The target, a DUF3887 domain-containing protein from Flavobacterium: MKKIIFLICIGFVFSCAESKYPEQEKAVREQMKKMDGAAAYADKVQIEIIEIPAKKVYGILSQKAVYMMKTMASCISPECKYEMHRYTEKKLAYDKLMADSGKKVYYQAHVMLLEEKDTVVSSYMFLDDADTFIDFTPKLHP

The starting design, a 79-residue minibinder: MKLEELAEHLKRLKNERKFAEGVRFLVKLAREGTHDESFEALKILFKSADETKDKEIKKRIYELIGPLSFAHTRHFVEN

A model of the two together, with the target as the first chain:
């Protein structure tokens, strides 16, 4: 009496087969449960994980830091200047880590929330080789 | 409405509900827009937070911007 379940699994073999990265997928869901605004979706999202060079991860994160710095270029308040400085420090740290990565391999998680076959959320998260979330910063101020 | 016009509109809003609606629109655009749309929406959000003297409104805008950091990663992964 498992033929129907077996056929359903065959229909999802390329998308819902056994995860190649079960520890990393678990780590992503656990991180989402800690994140403001993401916790409600932590068990609803589809997660696709690939291996990615650490050097590329840090390059992406450095580019994101520069992007955020540019969005704050006109700020004059102390609060905004603090955020500008924080992203400047992130860029410098990621550039150094990129240079020091050697041939390390990390993980890229593509996190998708589907609602009635439409992708409602499409986001990326990165994990290092200890399955620790490499945070760009989900929250600007306490 | 053009993003520059929305920024000036937010400054003139005295109604907290209409201000919140404008901020919510910008947050949605930053999250879901193209690279350039997201960039411009973020600039307006930071400038609005920078220019407000109300500490609670400033805090709220920063709280809305924080989660957007995960949405923007796609611009750099998928290029």
């Amino acid at each position: 009496m498992k033929k129907i379940i077996f056929l359903i699994c065959i229909g999802f073999v390329f998308s819902c087969a056994e995860s190649k990265y079960p520890e990393q997928e678990k780590a992503v869901r656990e991180q989402m449960k800690k994140m403001d605004g993401a916790a409600a979706y932590a068990d609803k999202v589809q997660i696709e994980i690939i291996e990615i060079p650490a050097k590329k991860v840090y390059g992406i994160l450095s580019q994101k830091a520069v992007y955020m710095m540019k969005t704050m270029a006109s700020c004059i308040s102390p609060e905004c200047k603090y955020e500008m400085h924080r992203y400047t420090e992130k860029k410098l740290a990621y550039d150094k880590l990129m240079a020091d990565s050697g041939k390390k391999v990390y993980y890229q998680a593509h996190v998708m929330l589907l609602e009635e076959k439409d992708t409602v959320v499409s986001s990326y998260m990165f994990l290092d080789d200890a399955d620790t979330f490499i945070d760009f910063t989900p929250k600007l101020h306490p | 409405m053009k993003l520059e016009e929305l920024a000036e509109h937010l400054k003139r809003l005295k109604n907290e509900r209409k201000f919140a609606e404008g901020v919510r629109f910008l947050v949605k655009l930053a999250r879901e827009g193209t690279h350039d749309e997201s960039f411009e929406a973020l600039k307006i959000l930071f400038k609005s937070a920078d220019e407000t003297k109300d500490k609670e409104i400033k805090k709220r805008i920063y709280e809305l911007i924080g989660p957007l950091s995960f949405a923007h990663t796609r611009h750099f992964v998928e290029n």

Let's begin with the site. The binder's third and fourth helices lay against a helical stretch of the target around Lys64, Tyr67 and Thr71, and reached a loop at Ser77 and a strand at Tyr124. Plausible as they may sound, all the structures and binding effects here were computed, and none was measured. We'll compare each candidate with the parent sequence, meaning the best design up to that point.

## Candidate 1

p.Lys18Ala, p.Val23Ala and p.Val27Ile on the binder: predicted binding went up, making this the parent sequence. None of these helix 2 positions had held a steady target contact, and afterwards only Ile27 grazed the target, at Val120. Elsewhere, binder Arg31 gained a hydrogen bond to the target's Thr119 backbone, and binder Lys58 a salt bridge to target Glu79. The benefit may have been indirect, and we can't assign it to one substitution.

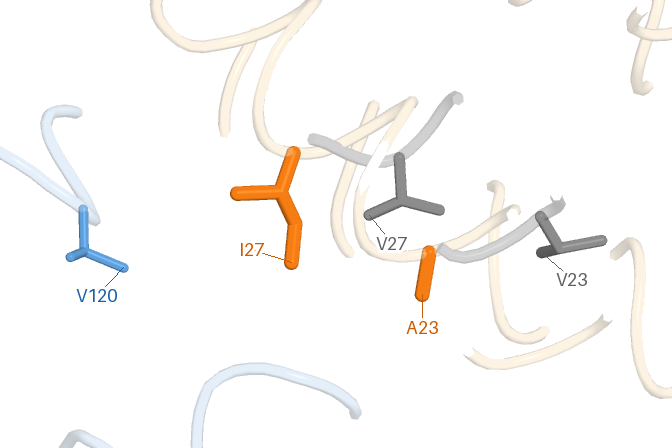
p.Val27Ile and p.Val23Ala near target Val120, with the old binder overlaid on the new pose, old side chains gray, new ones orange and target residues blue. Dashes in these pictures mark polar contacts in a single prediction; the text goes by what most predictions agree on, which may be fewer bonds.

## Candidate 2

With p.Tyr62Val and p.Phe76Ile, the binder was expected to bind less tightly. In helix 4, position 62 still touched target Leu140, while position 76 traded target Tyr67 for Ile60. Binder Arg31 and Ser69 also lost hydrogen bonds. Perhaps the smaller side chains supported the interface less well than the rings had.

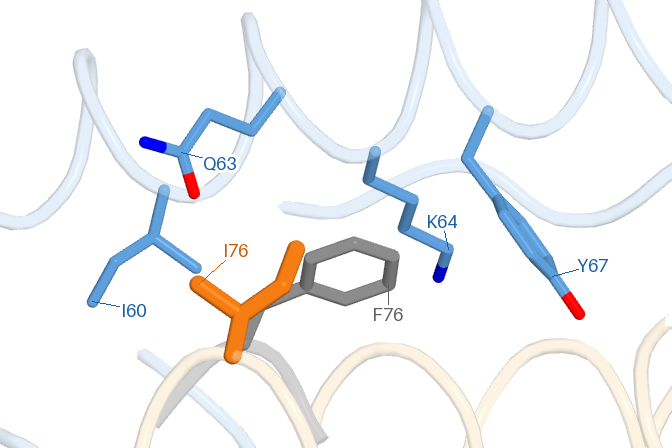
p.Phe76Ile beside target Ile60, Gln63, Lys64 and Tyr67.

## Candidate 3

In the presence of p.Phe39Tyr and p.Ala71Gln, modelled binding appeared greatly diminished. Phe39, in helix 3, had rested against target Tyr67, Lys70 and Thr71, and Ala71, in helix 4, had brushed target Ser122 and Ser123. Either enlargement might have caused crowding, but there was no reliable complex to inspect.

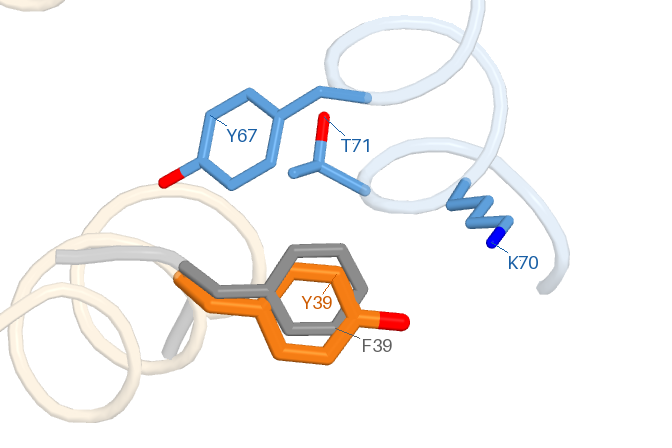
p.Phe39Tyr with target Tyr67, Lys70 and Thr71.

## Candidate 4

p.Asp50Trp on the binder: predicted binding fell sharply, and its placement became uncertain. From helix 3, Asp50 had hydrogen-bonded to the target backbone at Ile76 and Ser77, and to the Ser77 side chain. A bulky indole presumably couldn't replace a carboxylate's grip on that loop.

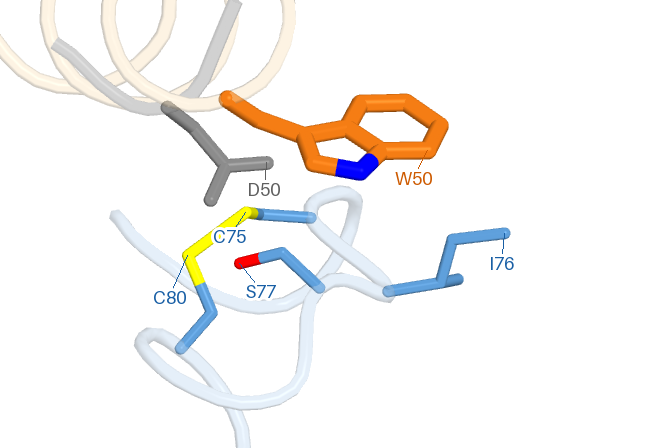
p.Asp50Trp at target Cys75, Ile76, Ser77 and Cys80.

## Candidate 5

With p.His35Glu, p.Phe39Met and p.Asp50Asn, the binder was expected to bind far less tightly, and no dependable arrangement emerged. His35 and Phe39 had both touched target Tyr67 from helix 3. Asparagine kept aspartate's size without its charge, which may have mattered, though all three changed together.

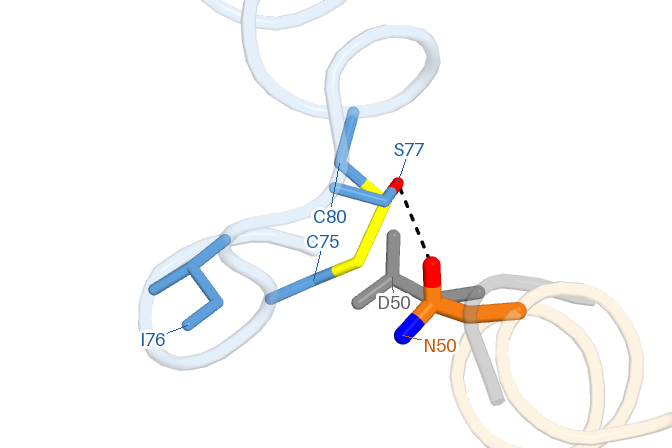
p.Asp50Asn near target Cys75, Ile76, Ser77 and Cys80.

## Candidate 6

In the presence of p.Phe39Met and p.Arg74Lys, computed binding appeared essentially unaffected, so the parent sequence stayed. Met39 kept target Tyr67 and Lys70 but let go of Thr71, while Lys74, in helix 4, met target Tyr124 as arginine had. That made methionine an unlikely sole cause of the previous drop.

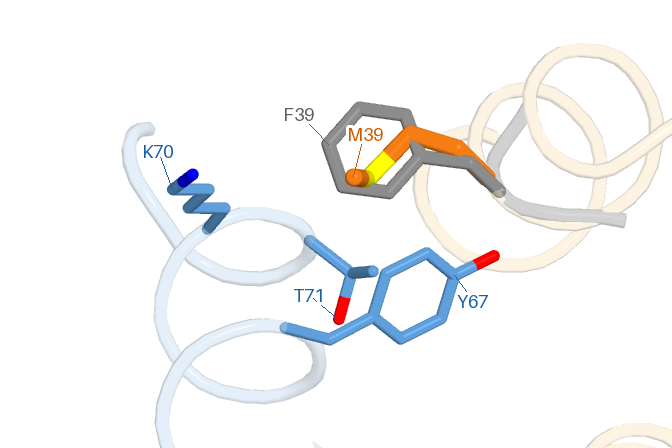
p.Phe39Met beside target Tyr67, Lys70 and Thr71.

## Candidate 7

p.Thr73Trp and p.Glu78Phe on the binder: predicted binding dropped steeply, leaving no trustworthy pose. Thr73, in helix 4, had hydrogen-bonded to target Lys64, and Glu78, in the loop beyond, to target Tyr124. Large aromatics probably sacrificed both bonds and may have added clashes.

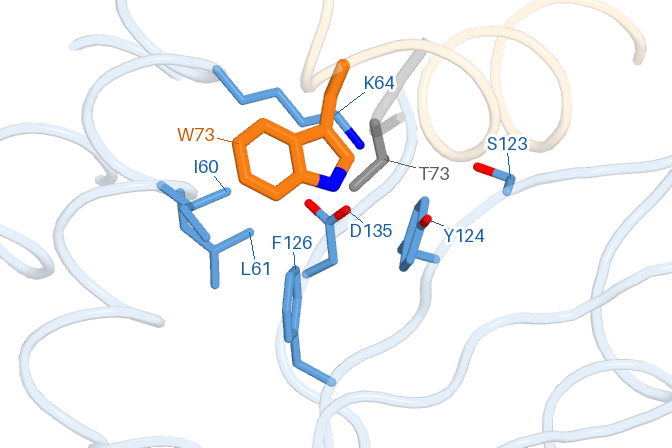
p.Thr73Trp overlaid on the earlier design's pose, near target Ile60, Lys64, Tyr124 and Phe126.

## Candidate 8

With p.Asp50Met, the binder was expected to bind much less tightly and couldn't be placed reliably. Methionine is slimmer and more flexible than tryptophan, so the likelier common problem was losing the hydrogen bonds to target Ile76 and Ser77.

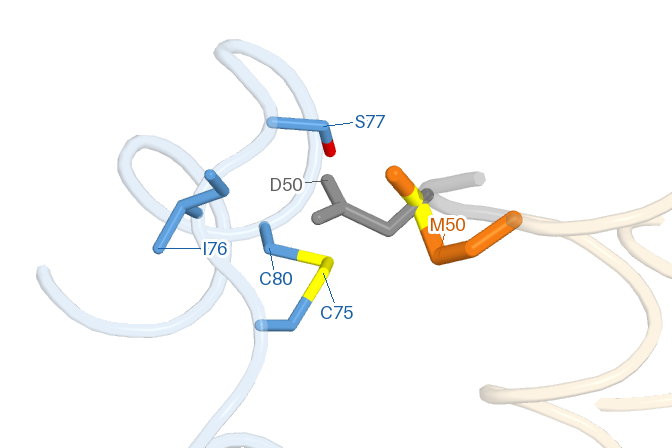
p.Asp50Met at target Cys75, Ile76, Ser77 and Cys80.

## Candidate 9

In the presence of p.His35Trp, p.Phe39Val and p.Phe46Met, predicted binding appeared strongly diminished. Along helix 3, Trp35 kept target Tyr67, but Val39 lost Lys70 and Thr71. Met46 retained target Met72 while exchanging Met68 and Thr71 for Cys75 and Cys80. Binder Asp50 also lost its bond to target Ile76. Removing both phenylalanines may have unseated this helix.

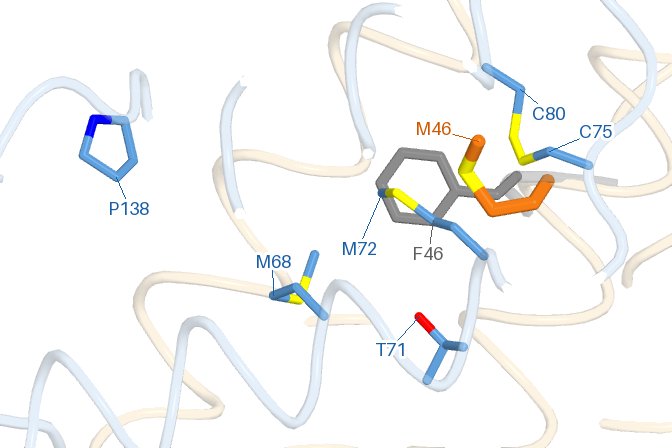
p.Phe46Met among target Met68, Thr71, Met72, Cys75, Cys80 and Pro138.

## Candidate 10

p.Ile65Leu, p.Gly66Phe and p.Phe70Leu on the binder: modelled binding went far down. In helix 4, Ile65 had touched target Pro138, and Phe70 target Met35, Ser123 and Met125. Neither leucine held a steady contact. Phe66 reached target Met72, Glu83 and Leu140, but a ring in place of glycine may have pushed its neighbors away.

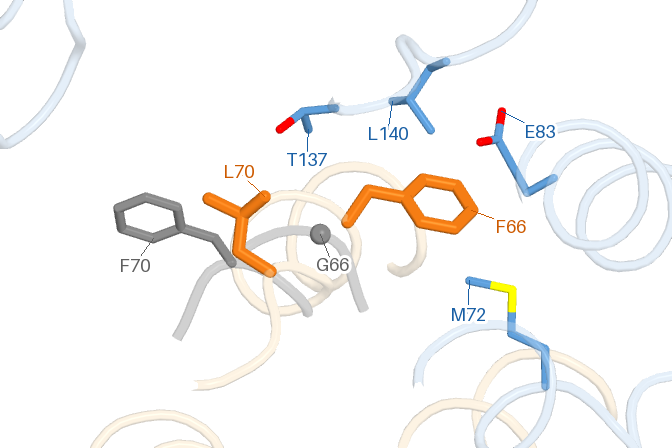
p.Phe70Leu and p.Gly66Phe with target Met72, Glu83, Thr137 and Leu140, the old binder overlaid on the new pose.

## Candidate 11

With p.Phe70Trp, the binder was expected to bind about as tightly, and the parent sequence was retained. Tryptophan kept target Ser123 and Met125, swapped Met35 for Val121, and added a hydrogen bond to the Tyr124 backbone. Either aromatic seemed to suit this strand surface.

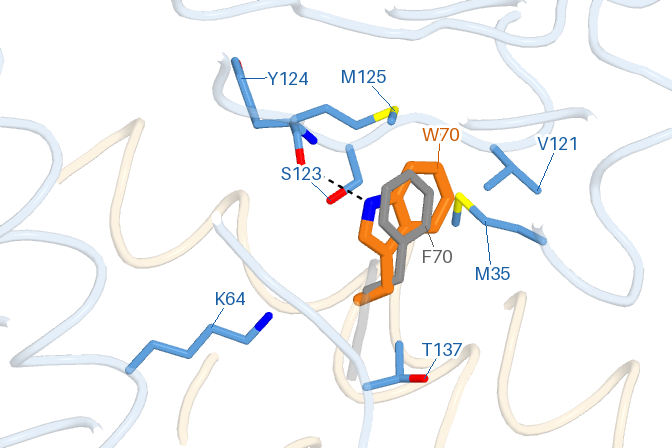
p.Phe70Trp near target Met35, Val121, Ser123, Tyr124 and Met125.

## Candidate 12

In the presence of p.Arg74Lys alone, predicted binding appeared unaffected, and arginine stayed. Both long, positively charged side chains lay against target Tyr124, suggesting that the guanidinium group offered nothing special here.

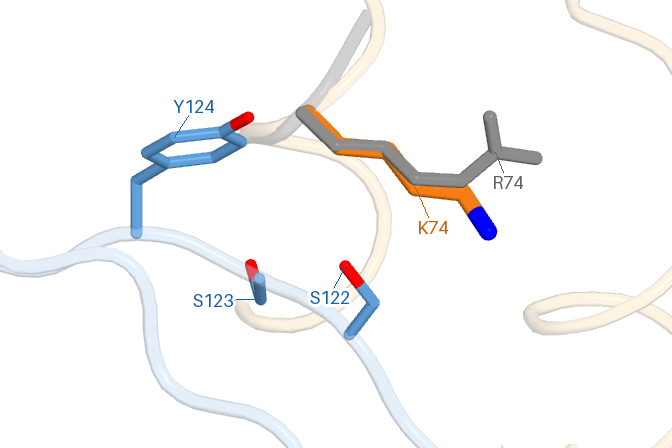
p.Arg74Lys beside target Ser122, Ser123 and Tyr124.

## Candidate 13

p.Leu42Arg, p.Phe70Leu and p.Glu78Gln on the binder: computed binding fell heavily, with no credible complex. Leu42, in helix 3, had nestled against target Tyr67, Met68 and Thr71, probably a poor place for a charge. But Phe70's ring and Glu78's charge near target Tyr124 went too, so the cause remained open.

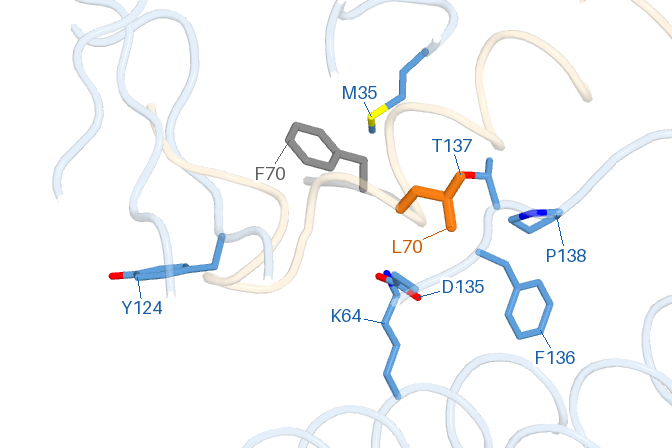
p.Phe70Leu overlaid on the earlier design's pose, near target Met35, Lys64, Tyr124 and Pro138.

## Candidate 14

With p.Leu42Tyr, the binder was expected to bind more tightly, and this became the parent sequence. Tyrosine touched the same target residues, Tyr67, Met68 and Thr71, so the contacts alone didn't explain the gain. Its broad ring may have covered that largely nonpolar patch more fully.

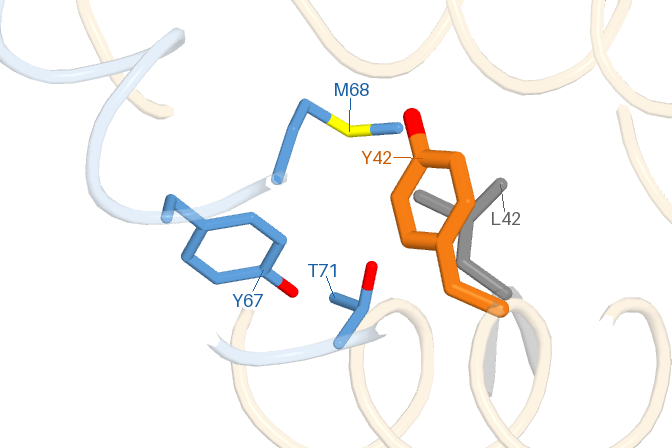
p.Leu42Tyr against target Tyr67, Met68 and Thr71.

## Candidate 15

In the presence of p.Asp50Ser, modelled binding appeared severely diminished, and the pose was again uncertain. Serine can hydrogen-bond, but it is short and neutral. The target's Ile76 and Ser77 therefore seemed to need aspartate's reach, its charge, or both.

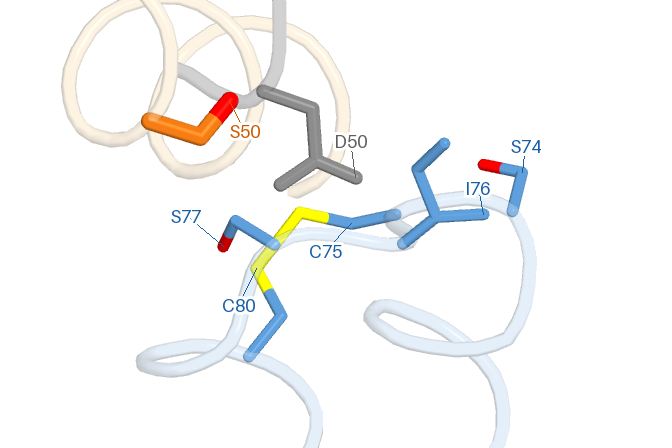
p.Asp50Ser near target Ser74, Cys75, Ile76, Ser77 and Cys80.

## Candidate 16

p.Pro67Ala and p.His72Ser on the binder: predicted binding rose, and both passed into the parent sequence. Position 67 had no steady target contact either way. Position 72 left target Tyr67 and only skimmed Lys64 and Ser123, while binder Arg74 gained a backbone hydrogen bond with target Ser123. Removing proline or trimming histidine may have let helix 4 settle against the strand, though neither was tried alone.

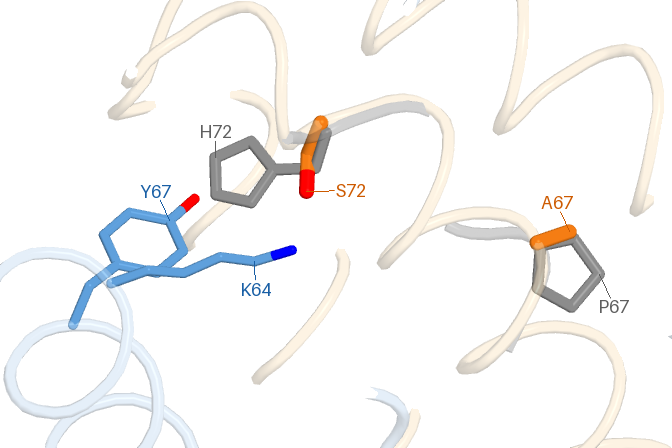
p.His72Ser and p.Pro67Ala with target Lys64 and Tyr67.

## Candidate 17

With p.Lys58Ser and p.Glu63Arg, the binder was expected to bind roughly as tightly, so neither was kept. In helix 4, Ser58 gave up the salt bridge to target Glu79 and the contact with Leu140. Arg63 turned a like-charge encounter with target Asp36 into a salt bridge. Loss and gain may have cancelled.

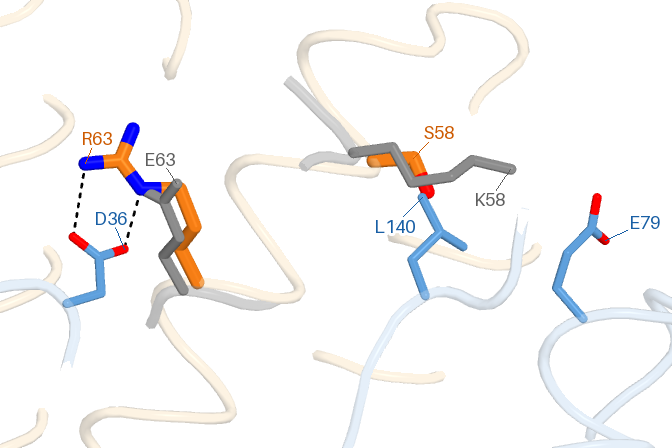
p.Glu63Arg and p.Lys58Ser with target Asp36, Glu79 and Leu140.

## The design and its target

The best design was candidate 16, carrying p.Lys18Ala, p.Val23Ala, p.Val27Ile, p.Leu42Tyr, p.Pro67Ala and p.His72Ser. It was predicted to bind far better than the starting design, with a confidently modelled interface.

Its sequence: MKLEELAEHLKRLKNERAFAEGARFLIKLAREGTHDESFEAYKILFKSADETKDKEIKKRIYELIGALSFASTRHFVEN

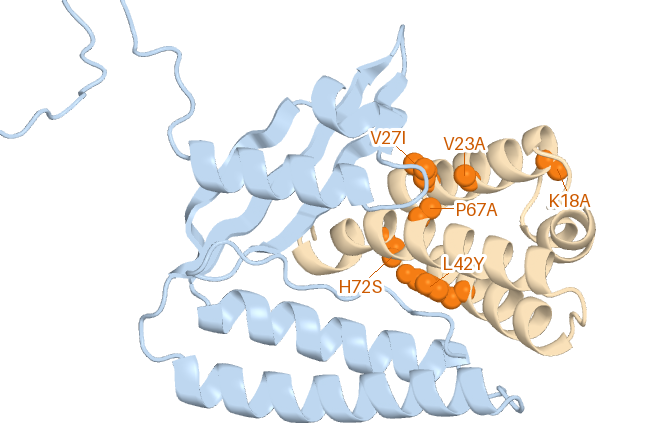
The final complex, with the target pale blue, the binder pale orange and side chains that differ from the start as orange spheres.

So what did this target want? The predictions favored aspartate at binder position 50, hydrogen-bonded to the target's Ile76 and Ser77. They favored large, mostly nonpolar side chains over the target's Tyr67, Met68, Thr71 and Met72, supplied by binder Phe39, Tyr42 and Phe46, with methionine tolerated at 39.

Along helix 4 and the loop beyond, they favored an aromatic at 70 against target Met125, arginine or lysine at 74, and Phe76 beside target Tyr67. Binder Thr73 and Glu78 provided hydrogen bonds to target Lys64 and Tyr124, and alanine at 67 with serine at 72 helped as a pair.

The clearest thing to avoid was replacing Asp50. The predictions also disfavored a charge at 42, bulk at 66, 71 or 73, and smaller side chains in place of the interface aromatics at 46, 62, 70 and 76, though those warnings all came from substitutions made in combination.